The starting design was a helical minibinder of 81 residues, modelled against a putative pre-16S rRNA nuclease from the Patescibacteria group.

Target sequence: MSYLGLDYGAKQVGVAISEGVQAQGLVVLETKEVIPRLRQITKAHQVHVVVLGLPEGRFKPQVMQFGQEIETQLGLPVVLWDETLSSRQAQTELVKRHTTSKRRRVQEHAVAAAAILADYLSEIKTYDKRKKTFSS

Starting binder: MESRKELERKAFRYYNLVKGLIATIAYELENVEDEKLKKKAEKEAKRLGKIYRKISSSIENLETLMESREELADIYYKLTN

Computed backbone of the complex, before any changes:
């Protein structure tokens, strides 16, 4: 049982994967070929949920439409997920630690997808452990 | 004080969280053959649905009401059928 994280861009889509604990970057795909490639990836990893980062601003409608295409064409539920401030800070720190701008640009989408997925997974973990904290 | 936009963002975030948790529970139910484990997972889904409804009823969200109502009805249907 795996989770897939996505960072949607106009030309490239970052892909991350997790079995429920740690999220890691998997690949960067071209947006124009993304659905056939995601079909292969989701089957190979037995993905049950797709976590799609939802940006602020002009790309929000396009990302929401992309999420609907995933649900319709892949038959997988999509979670539209805003990054938290702490997640954005962690992503910024990871980018700063990478030295070369060329390798950093190629990996930035996959790192963003991993950060989005990790943020979602941390919220699920909180719900799993919350039986004692309902009233707080 | 939180603005209306901040409350709507929180409601949208909680809706998506509940959606993801329900999907994960449904996946596990399809792959579990032990009836005791299935009943426990269904109990957790009901508890998550109650939390979602409580949060949604306490937030004013006029702009996304129509979309949220259809999504809430779909979640409720899946939990009760």

The binder laid its first helix across the target. At one end, its Arg9 paired with target Asp82 and its Phe12 rested on target Leu54 and Leu80. The middle of the helix followed the target strand from Val78 to Trp81 and the helix carrying Glu123 and Ile124. At the far end, binder Thr24 and Tyr27 met target Met1 and His48. All structures and effects on binding described here were computed with a model, and none was measured.

The first variant was Thr24Glu, at a threonine that lay against target Met1 and His48 and hydrogen-bonded to the histidine. Predicted affinity decreased. The glutamate gave up those contacts to pack against and hydrogen-bond with target Tyr3, suggesting that the short, neutral threonine fitted this spot better than a long acid.

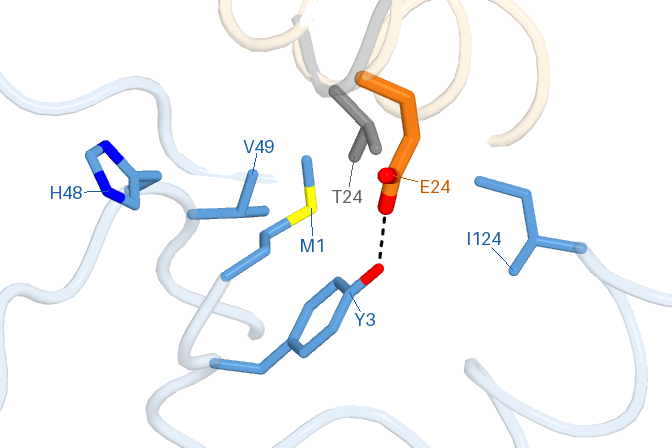
Thr24Glu near target Met1, Tyr3 and His48, with the old side chain gray, the new one orange and target residues blue. Each close-up shows one of several predicted models, with close polar atoms joined by dashes; only those that persist from model to model count as bonds in the text.

Glu44Asp shortened a side chain on the binder's second helix that had no persistent contact with the target. The variant scored level with the working design, which was still the starting sequence. The aspartate also stayed clear of the target, so the interface probably had little to respond to.

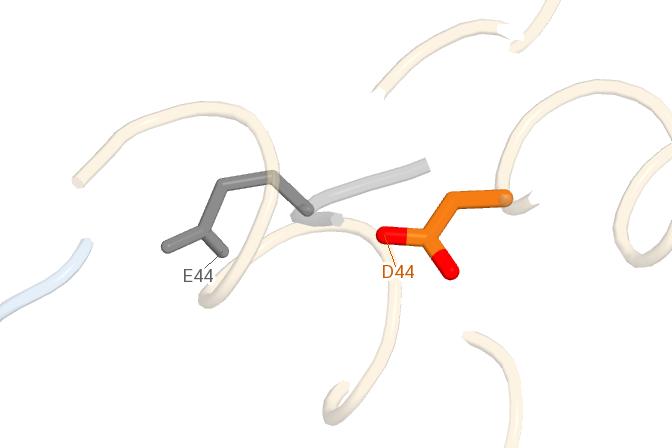
Glu44Asp, with the old binder laid onto the new pose and no target residue close enough to draw.

Glu28Gln removed the charge from a residue that rested on target Met1. Predicted affinity hardly moved, and the replacement was not kept. The glutamine only grazed Met1, while binder Arg69 found a salt bridge to target Glu123 and binder Ala73 took over from Leu17 against target Tyr127. The charge at position 28 appeared dispensable.

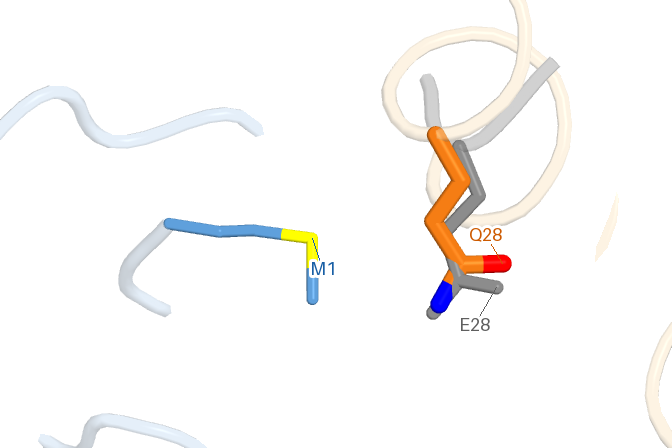
Gly-free Glu28Gln beside target Met1.

Gly20Arg put a long, basic side chain where the glycine had only brushed target Val49, Val79 and Tyr120. By the model, the variant was far less likely to bind, and it had no reliable placement on the target. The helix probably passed too close to the surface here to accommodate an arginine.

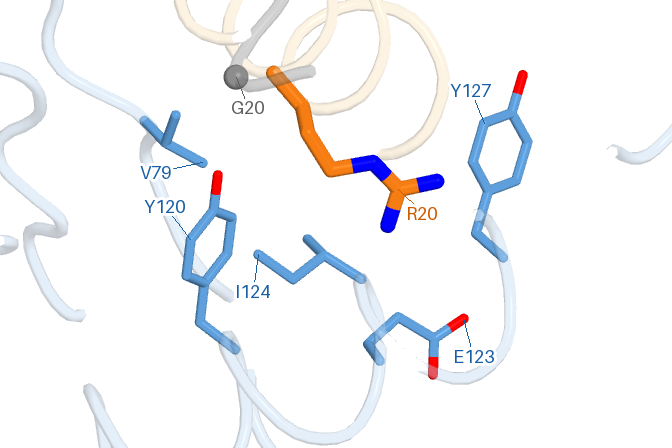
Gly20Arg with target Val79, Tyr120, Glu123 and Ile124.

Arg13Tyr + Lys19His + Tyr27Leu altered three contact residues together. Arg13 had lain on target Trp81, hydrogen-bonded to the Asp82 backbone and paired with Asp119 and Glu123. Lys19 had paired with target Glu71 and bonded to the Val78 backbone, and Tyr27 had covered target Met1 and His48. Predicted affinity fell sharply, and the model could not settle on a binding mode. Removing positive charges that faced target acids was a plausible cause, though no one replacement could be blamed.

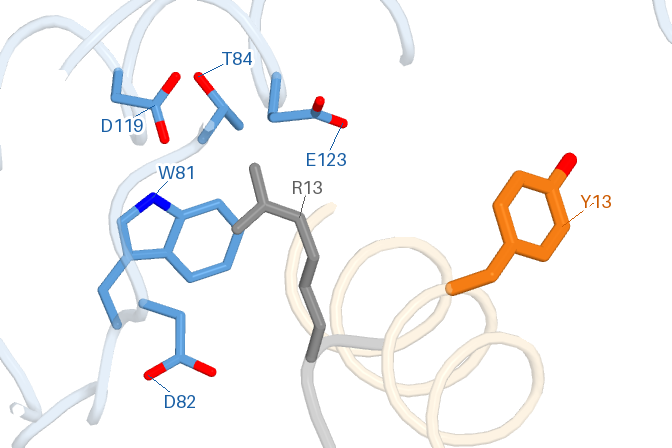
Arg13Tyr near target Trp81, Asp119 and Glu123, with the variant laid onto the earlier design's pose.

Asn16Tyr replaced an asparagine that hydrogen-bonded to the backbone of target Leu80 and lay against Leu80 and Trp81. The model saw essentially no change in affinity, and the asparagine stayed. The tyrosine lost the hydrogen bond but packed against target Val79 and Leu80, so nonpolar contact may have made up the difference.

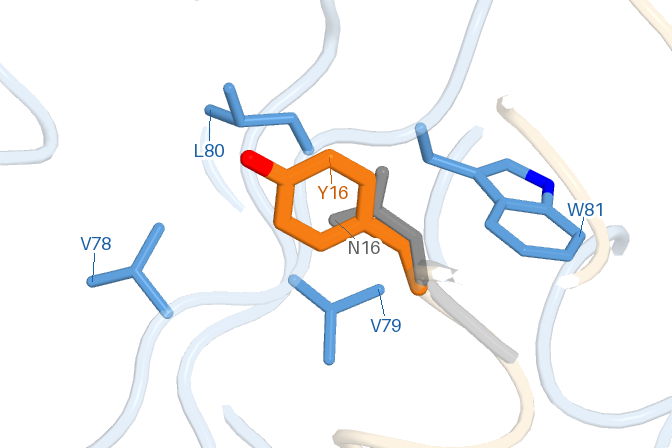
Asn16Tyr along target Val78, Val79, Leu80 and Trp81.

Gly20Asp returned to the glycine that skimmed target Val49, Val79 and Tyr120, now with a short acid. It was predicted to diminish binding severely, and no trustworthy complex emerged. Since opposite charges had fared alike, lack of room seemed the likelier explanation, perhaps compounded by burying a charge against nonpolar residues.

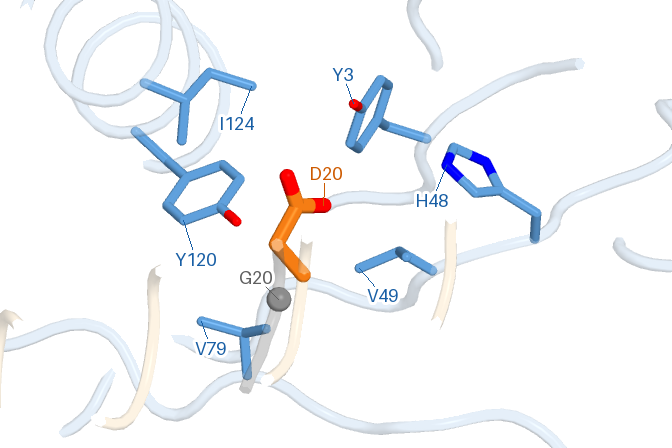
Gly20Asp among target Val49, Val79, Tyr120 and Ile124.

In Arg13Leu + Lys19Asp + Leu21Met, the replaced residues were the arginine paired with target Asp119 and Glu123, the lysine paired with target Glu71, and a leucine resting on target Ile124. This variant scored far below the working design, with its position on the target left uncertain. Leucine cannot form salt bridges, and an aspartate would be expected to repel Glu71, but their effects could not be separated from each other or from the methionine's.

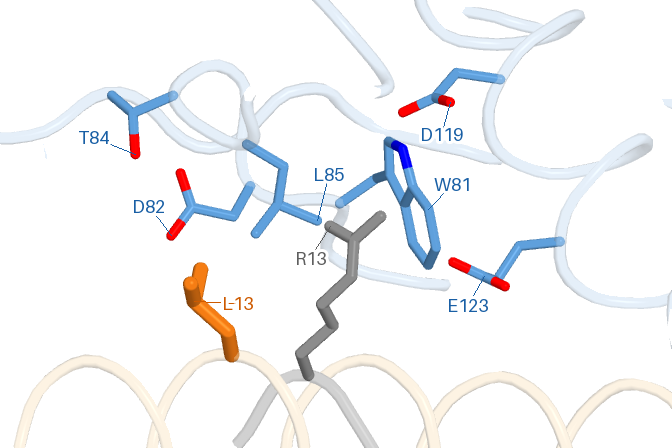
Arg13Leu near target Trp81, Asp82, Asp119 and Glu123.

Arg9Val + Phe12Met + Lys19Glu came next. Arg9 had paired with target Asp82 while sitting near the like charge of target Arg88, Phe12 had covered target Leu54 and Leu80, and Lys19 had paired with target Glu71. Predicted affinity was much lower, and the model found no convincing way to dock the binder. The lost salt bridge, the missing aromatic ring and the reversed charge could each have contributed. Every variant that changed Lys19 had fared badly, but none had changed it alone.

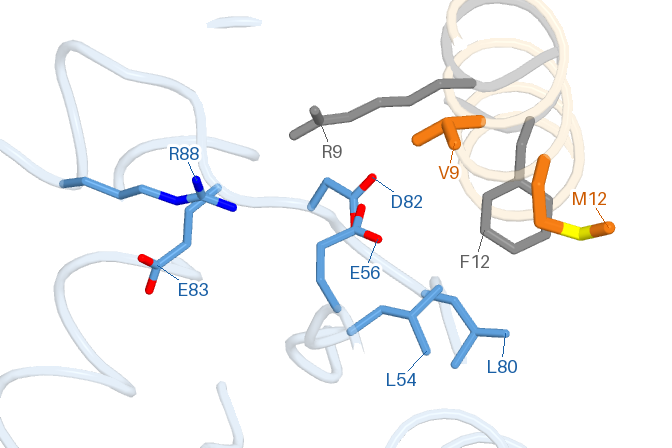
Arg9Val and Phe12Met near target Leu54, Leu80, Asp82 and Arg88, with the variant laid onto the earlier design's pose.

Gly20Phe placed an uncharged ring at the glycine's light contact with target Val49, Val79 and Tyr120. Predicted affinity dropped steeply, again without a dependable pose. With basic, acidic and aromatic side chains all rejected, the simplest inference was that glycine's lack of a side chain let the helix lie close to the target.

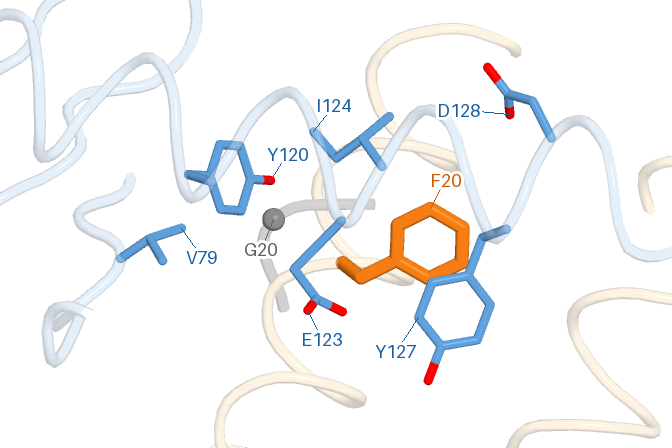
Gly20Phe with target Val79, Tyr120, Ile124 and Tyr127.

Arg69Tyr changed a residue on the binder's third helix that had no lasting contact with the target. Predicted affinity increased, and this variant became the working design. The tyrosine hydrogen-bonded to the backbone of target Glu123, plausibly giving the third helix a foothold beside the main interface. Binder Ala73 also took Leu17's place against target Tyr127, but that exchange had occurred with Glu28Gln to no benefit, making the tyrosine's own contact the better explanation.

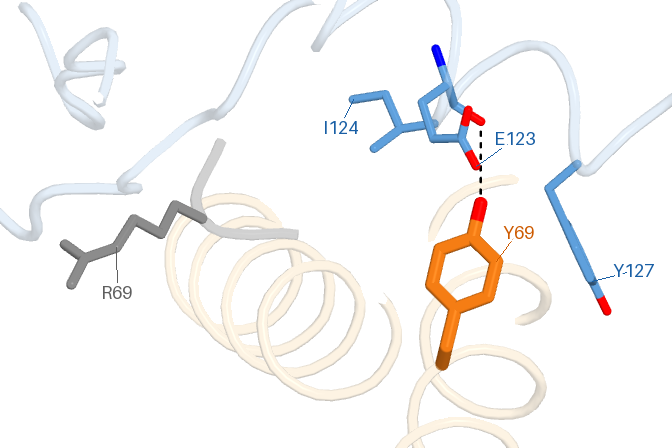
Arg69Tyr beside target Glu123, Ile124 and Tyr127, with the old binder laid onto the new pose.

Tyr77Phe took the hydroxyl off a third-helix tyrosine that leaned on target Asp128. The variant scored about the same as the working design and was set aside. The phenylalanine held no regular contact with the target, which suggested that the contact with Asp128 had been worth little.

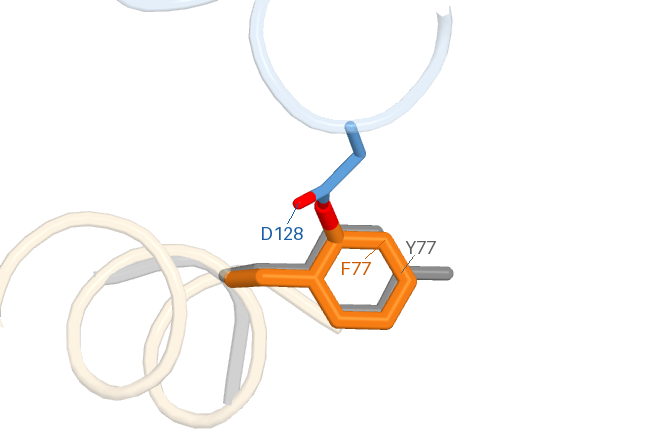
Tyr77Phe beside target Asp128.

Glu28Val + Val32Glu + Ala73Gln spanned three parts of the binder. In the working design, Glu28 only grazed target Met1, Val32 sat in a loop with no stable target contact, and Ala73 touched target Tyr127. The combination was predicted to boost binding, and all three were carried forward. Val28 still just brushed Met1, Glu32 stayed off the target, and Gln73 packed on Tyr127. Binder Tyr77 now lay against target Tyr127 and Lys129 and hydrogen-bonded to the lysine. Closer engagement of the third helix may have been responsible, but the gain could not be assigned to one replacement.

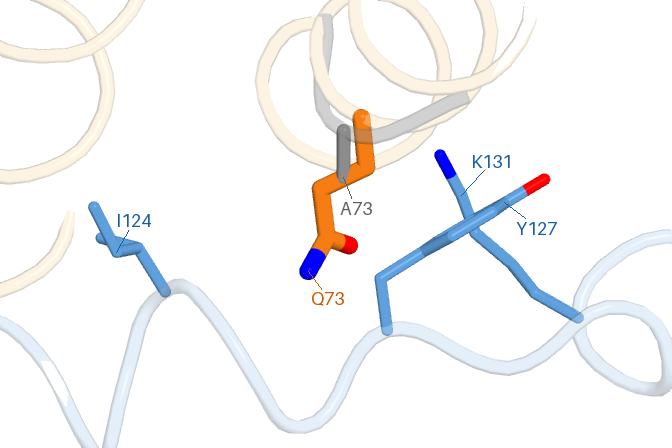
Ala73Gln near target Ile124, Tyr127 and Lys131.

Arg13Glu reversed the charge of the arginine that, in this working design, lay on target Trp81 and paired with Glu123. The model judged the variant much less likely to bind. The glutamate still touched Trp81, but the salt bridge was gone, as was the hydrogen bond from binder Tyr77 to target Lys129. Contact with the tryptophan was apparently not enough, and this acidic patch seemed to need a positive partner. That reading also fitted the earlier combinations containing tyrosine or leucine here.

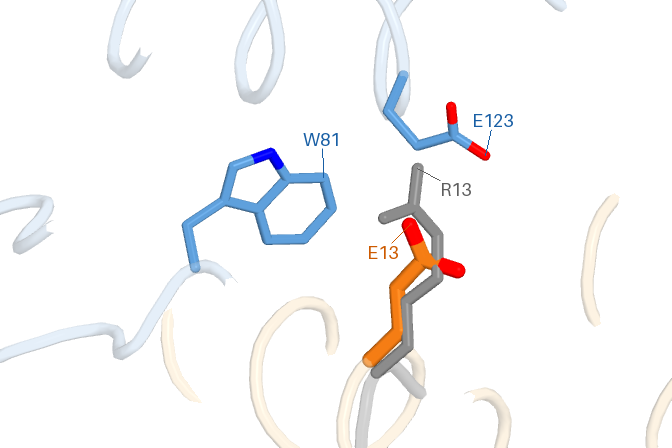
Arg13Glu beside target Trp81 and Glu123.

Glu70Trp introduced a large ring where the glutamate had made only glancing contact with target Lys131. Predicted affinity was essentially unchanged, so the working design stood. The tryptophan packed on target Tyr127 and Lys132 and hydrogen-bonded to the backbone of Asp128 and Lys131. Meanwhile, binder Asn16 lost touch with target Val79 and binder Tyr77 lost its bond to Lys129. Those losses may have offset the gains, or contacts along the target's probably flexible tail may simply have counted for little.

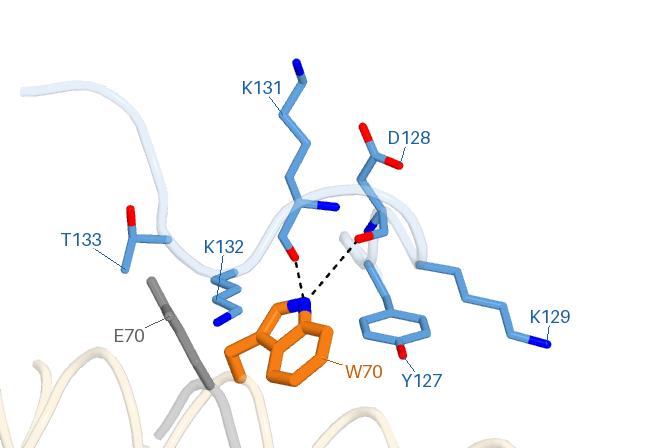
Glu70Trp with target Tyr127, Asp128, Lys131 and Lys132.

Asp74Ala trimmed an aspartate that hydrogen-bonded to target Tyr127. It scored on a par with the working design and was not adopted. The alanine packed against the same tyrosine, and binder Gln73 gained a hydrogen bond to the backbone of target Ile124, so the original bond seemed replaceable.

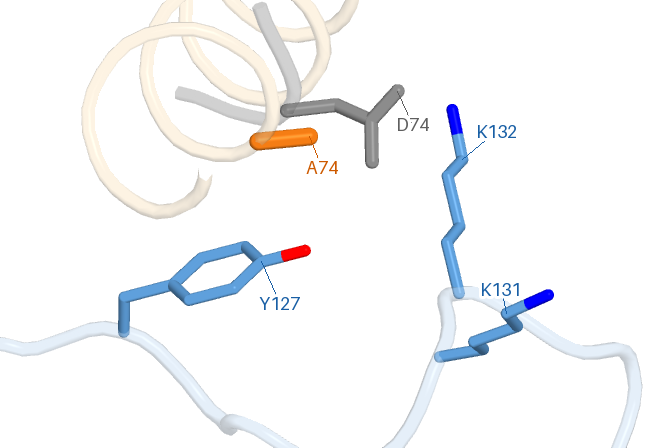
Asp74Ala near target Tyr127, Lys131 and Lys132.

Gln73Asp put a shorter, charged side chain in place of the glutamine resting on target Tyr127. Predicted affinity decreased greatly. The binder shifted on the target, the aspartate made no sustained contact, and binder Tyr77 came away from target Tyr127 and Lys129. Binder Arg13 regained its salt bridge to target Asp119, to little avail. A carboxylate is costly to strip of water and may have been unwelcome against the aromatic ring, near the target's acidic Glu123.

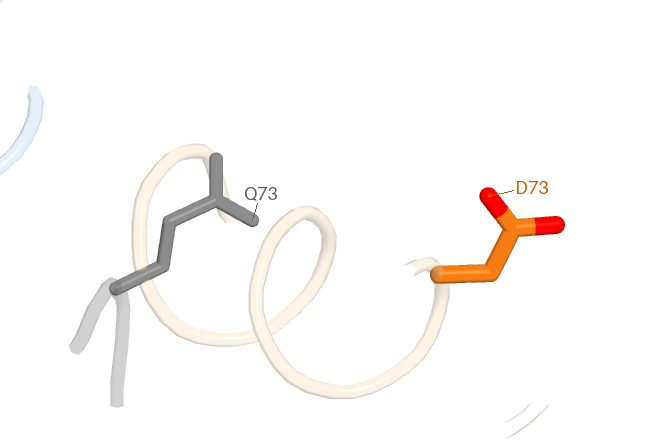
Gln73Asp, with the old binder laid onto the new pose and no target residue close enough to draw.

Gln73Asn shortened that same glutamine on target Tyr127 while keeping its neutral amide. The variant scored above the working design and replaced it. The asparagine stayed against Tyr127, while binder Arg13 paired again with target Asp119, binder Leu21 packed on Ile124 and binder Val28 on Met1. Binder Tyr77 lost its packing on Tyr127 and its bond to Lys129, so neither looked essential. Asparagine and aspartate are nearly the same size, which pointed to charge as the aspartate's problem. The shorter amide may have let the first helix seat better, though the contacts did not settle why it outdid glutamine.

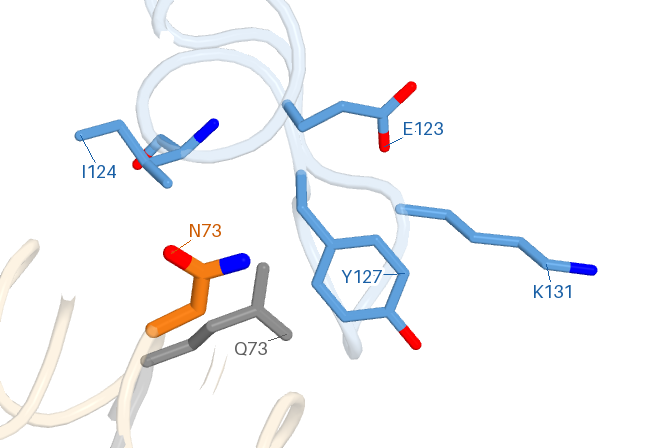
Gln73Asn with target Glu123, Ile124, Tyr127 and Lys131.

That variant was the best of the run, differing from the start by Glu28Val + Val32Glu + Arg69Tyr + Ala73Asn. Its predicted affinity was far higher than the starting design's, and the model was confident of its interface.

Final binder: MESRKELERKAFRYYNLVKGLIATIAYVLENEEDEKLKKKAEKEAKRLGKIYRKISSSIENLETLMESYEELNDIYYKLTN

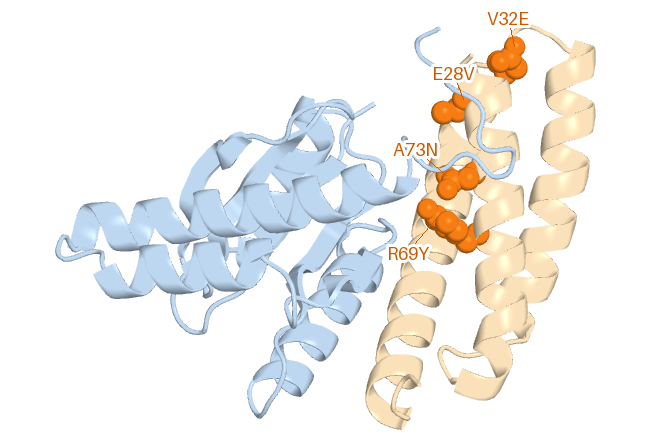
The whole final complex, with the target pale blue, the binder pale orange and the side chains that differ from the start as orange spheres.

For this target, the predictions favored a closely seated helix with glycine at binder position 20 and arginine at 13, lying on target Trp81 and facing Asp119 and Glu123. They favored keeping binder Arg9 near target Glu56 and Asp82, Lys19 near Glu71, and Phe12 over Leu54 and Leu80, although these were changed only in combinations. Binder Leu17, Leu21, Ala23 and Tyr27 supplied further packing but were never varied alone. Position 16 accepted either an amide or an aromatic ring along the target strand, while position 24 preferred threonine to glutamate beside target His48.

On the third helix, the model favored a tyrosine at 69 reaching the backbone of target Glu123 and a short, neutral amide at 73 against Tyr127. Extra contacts farther along the target's tail brought no clear predicted benefit. The changes to avoid, by these predictions, were added bulk at position 20, acids at 13, 24 or 73, and removing several of the first helix's contact residues at once.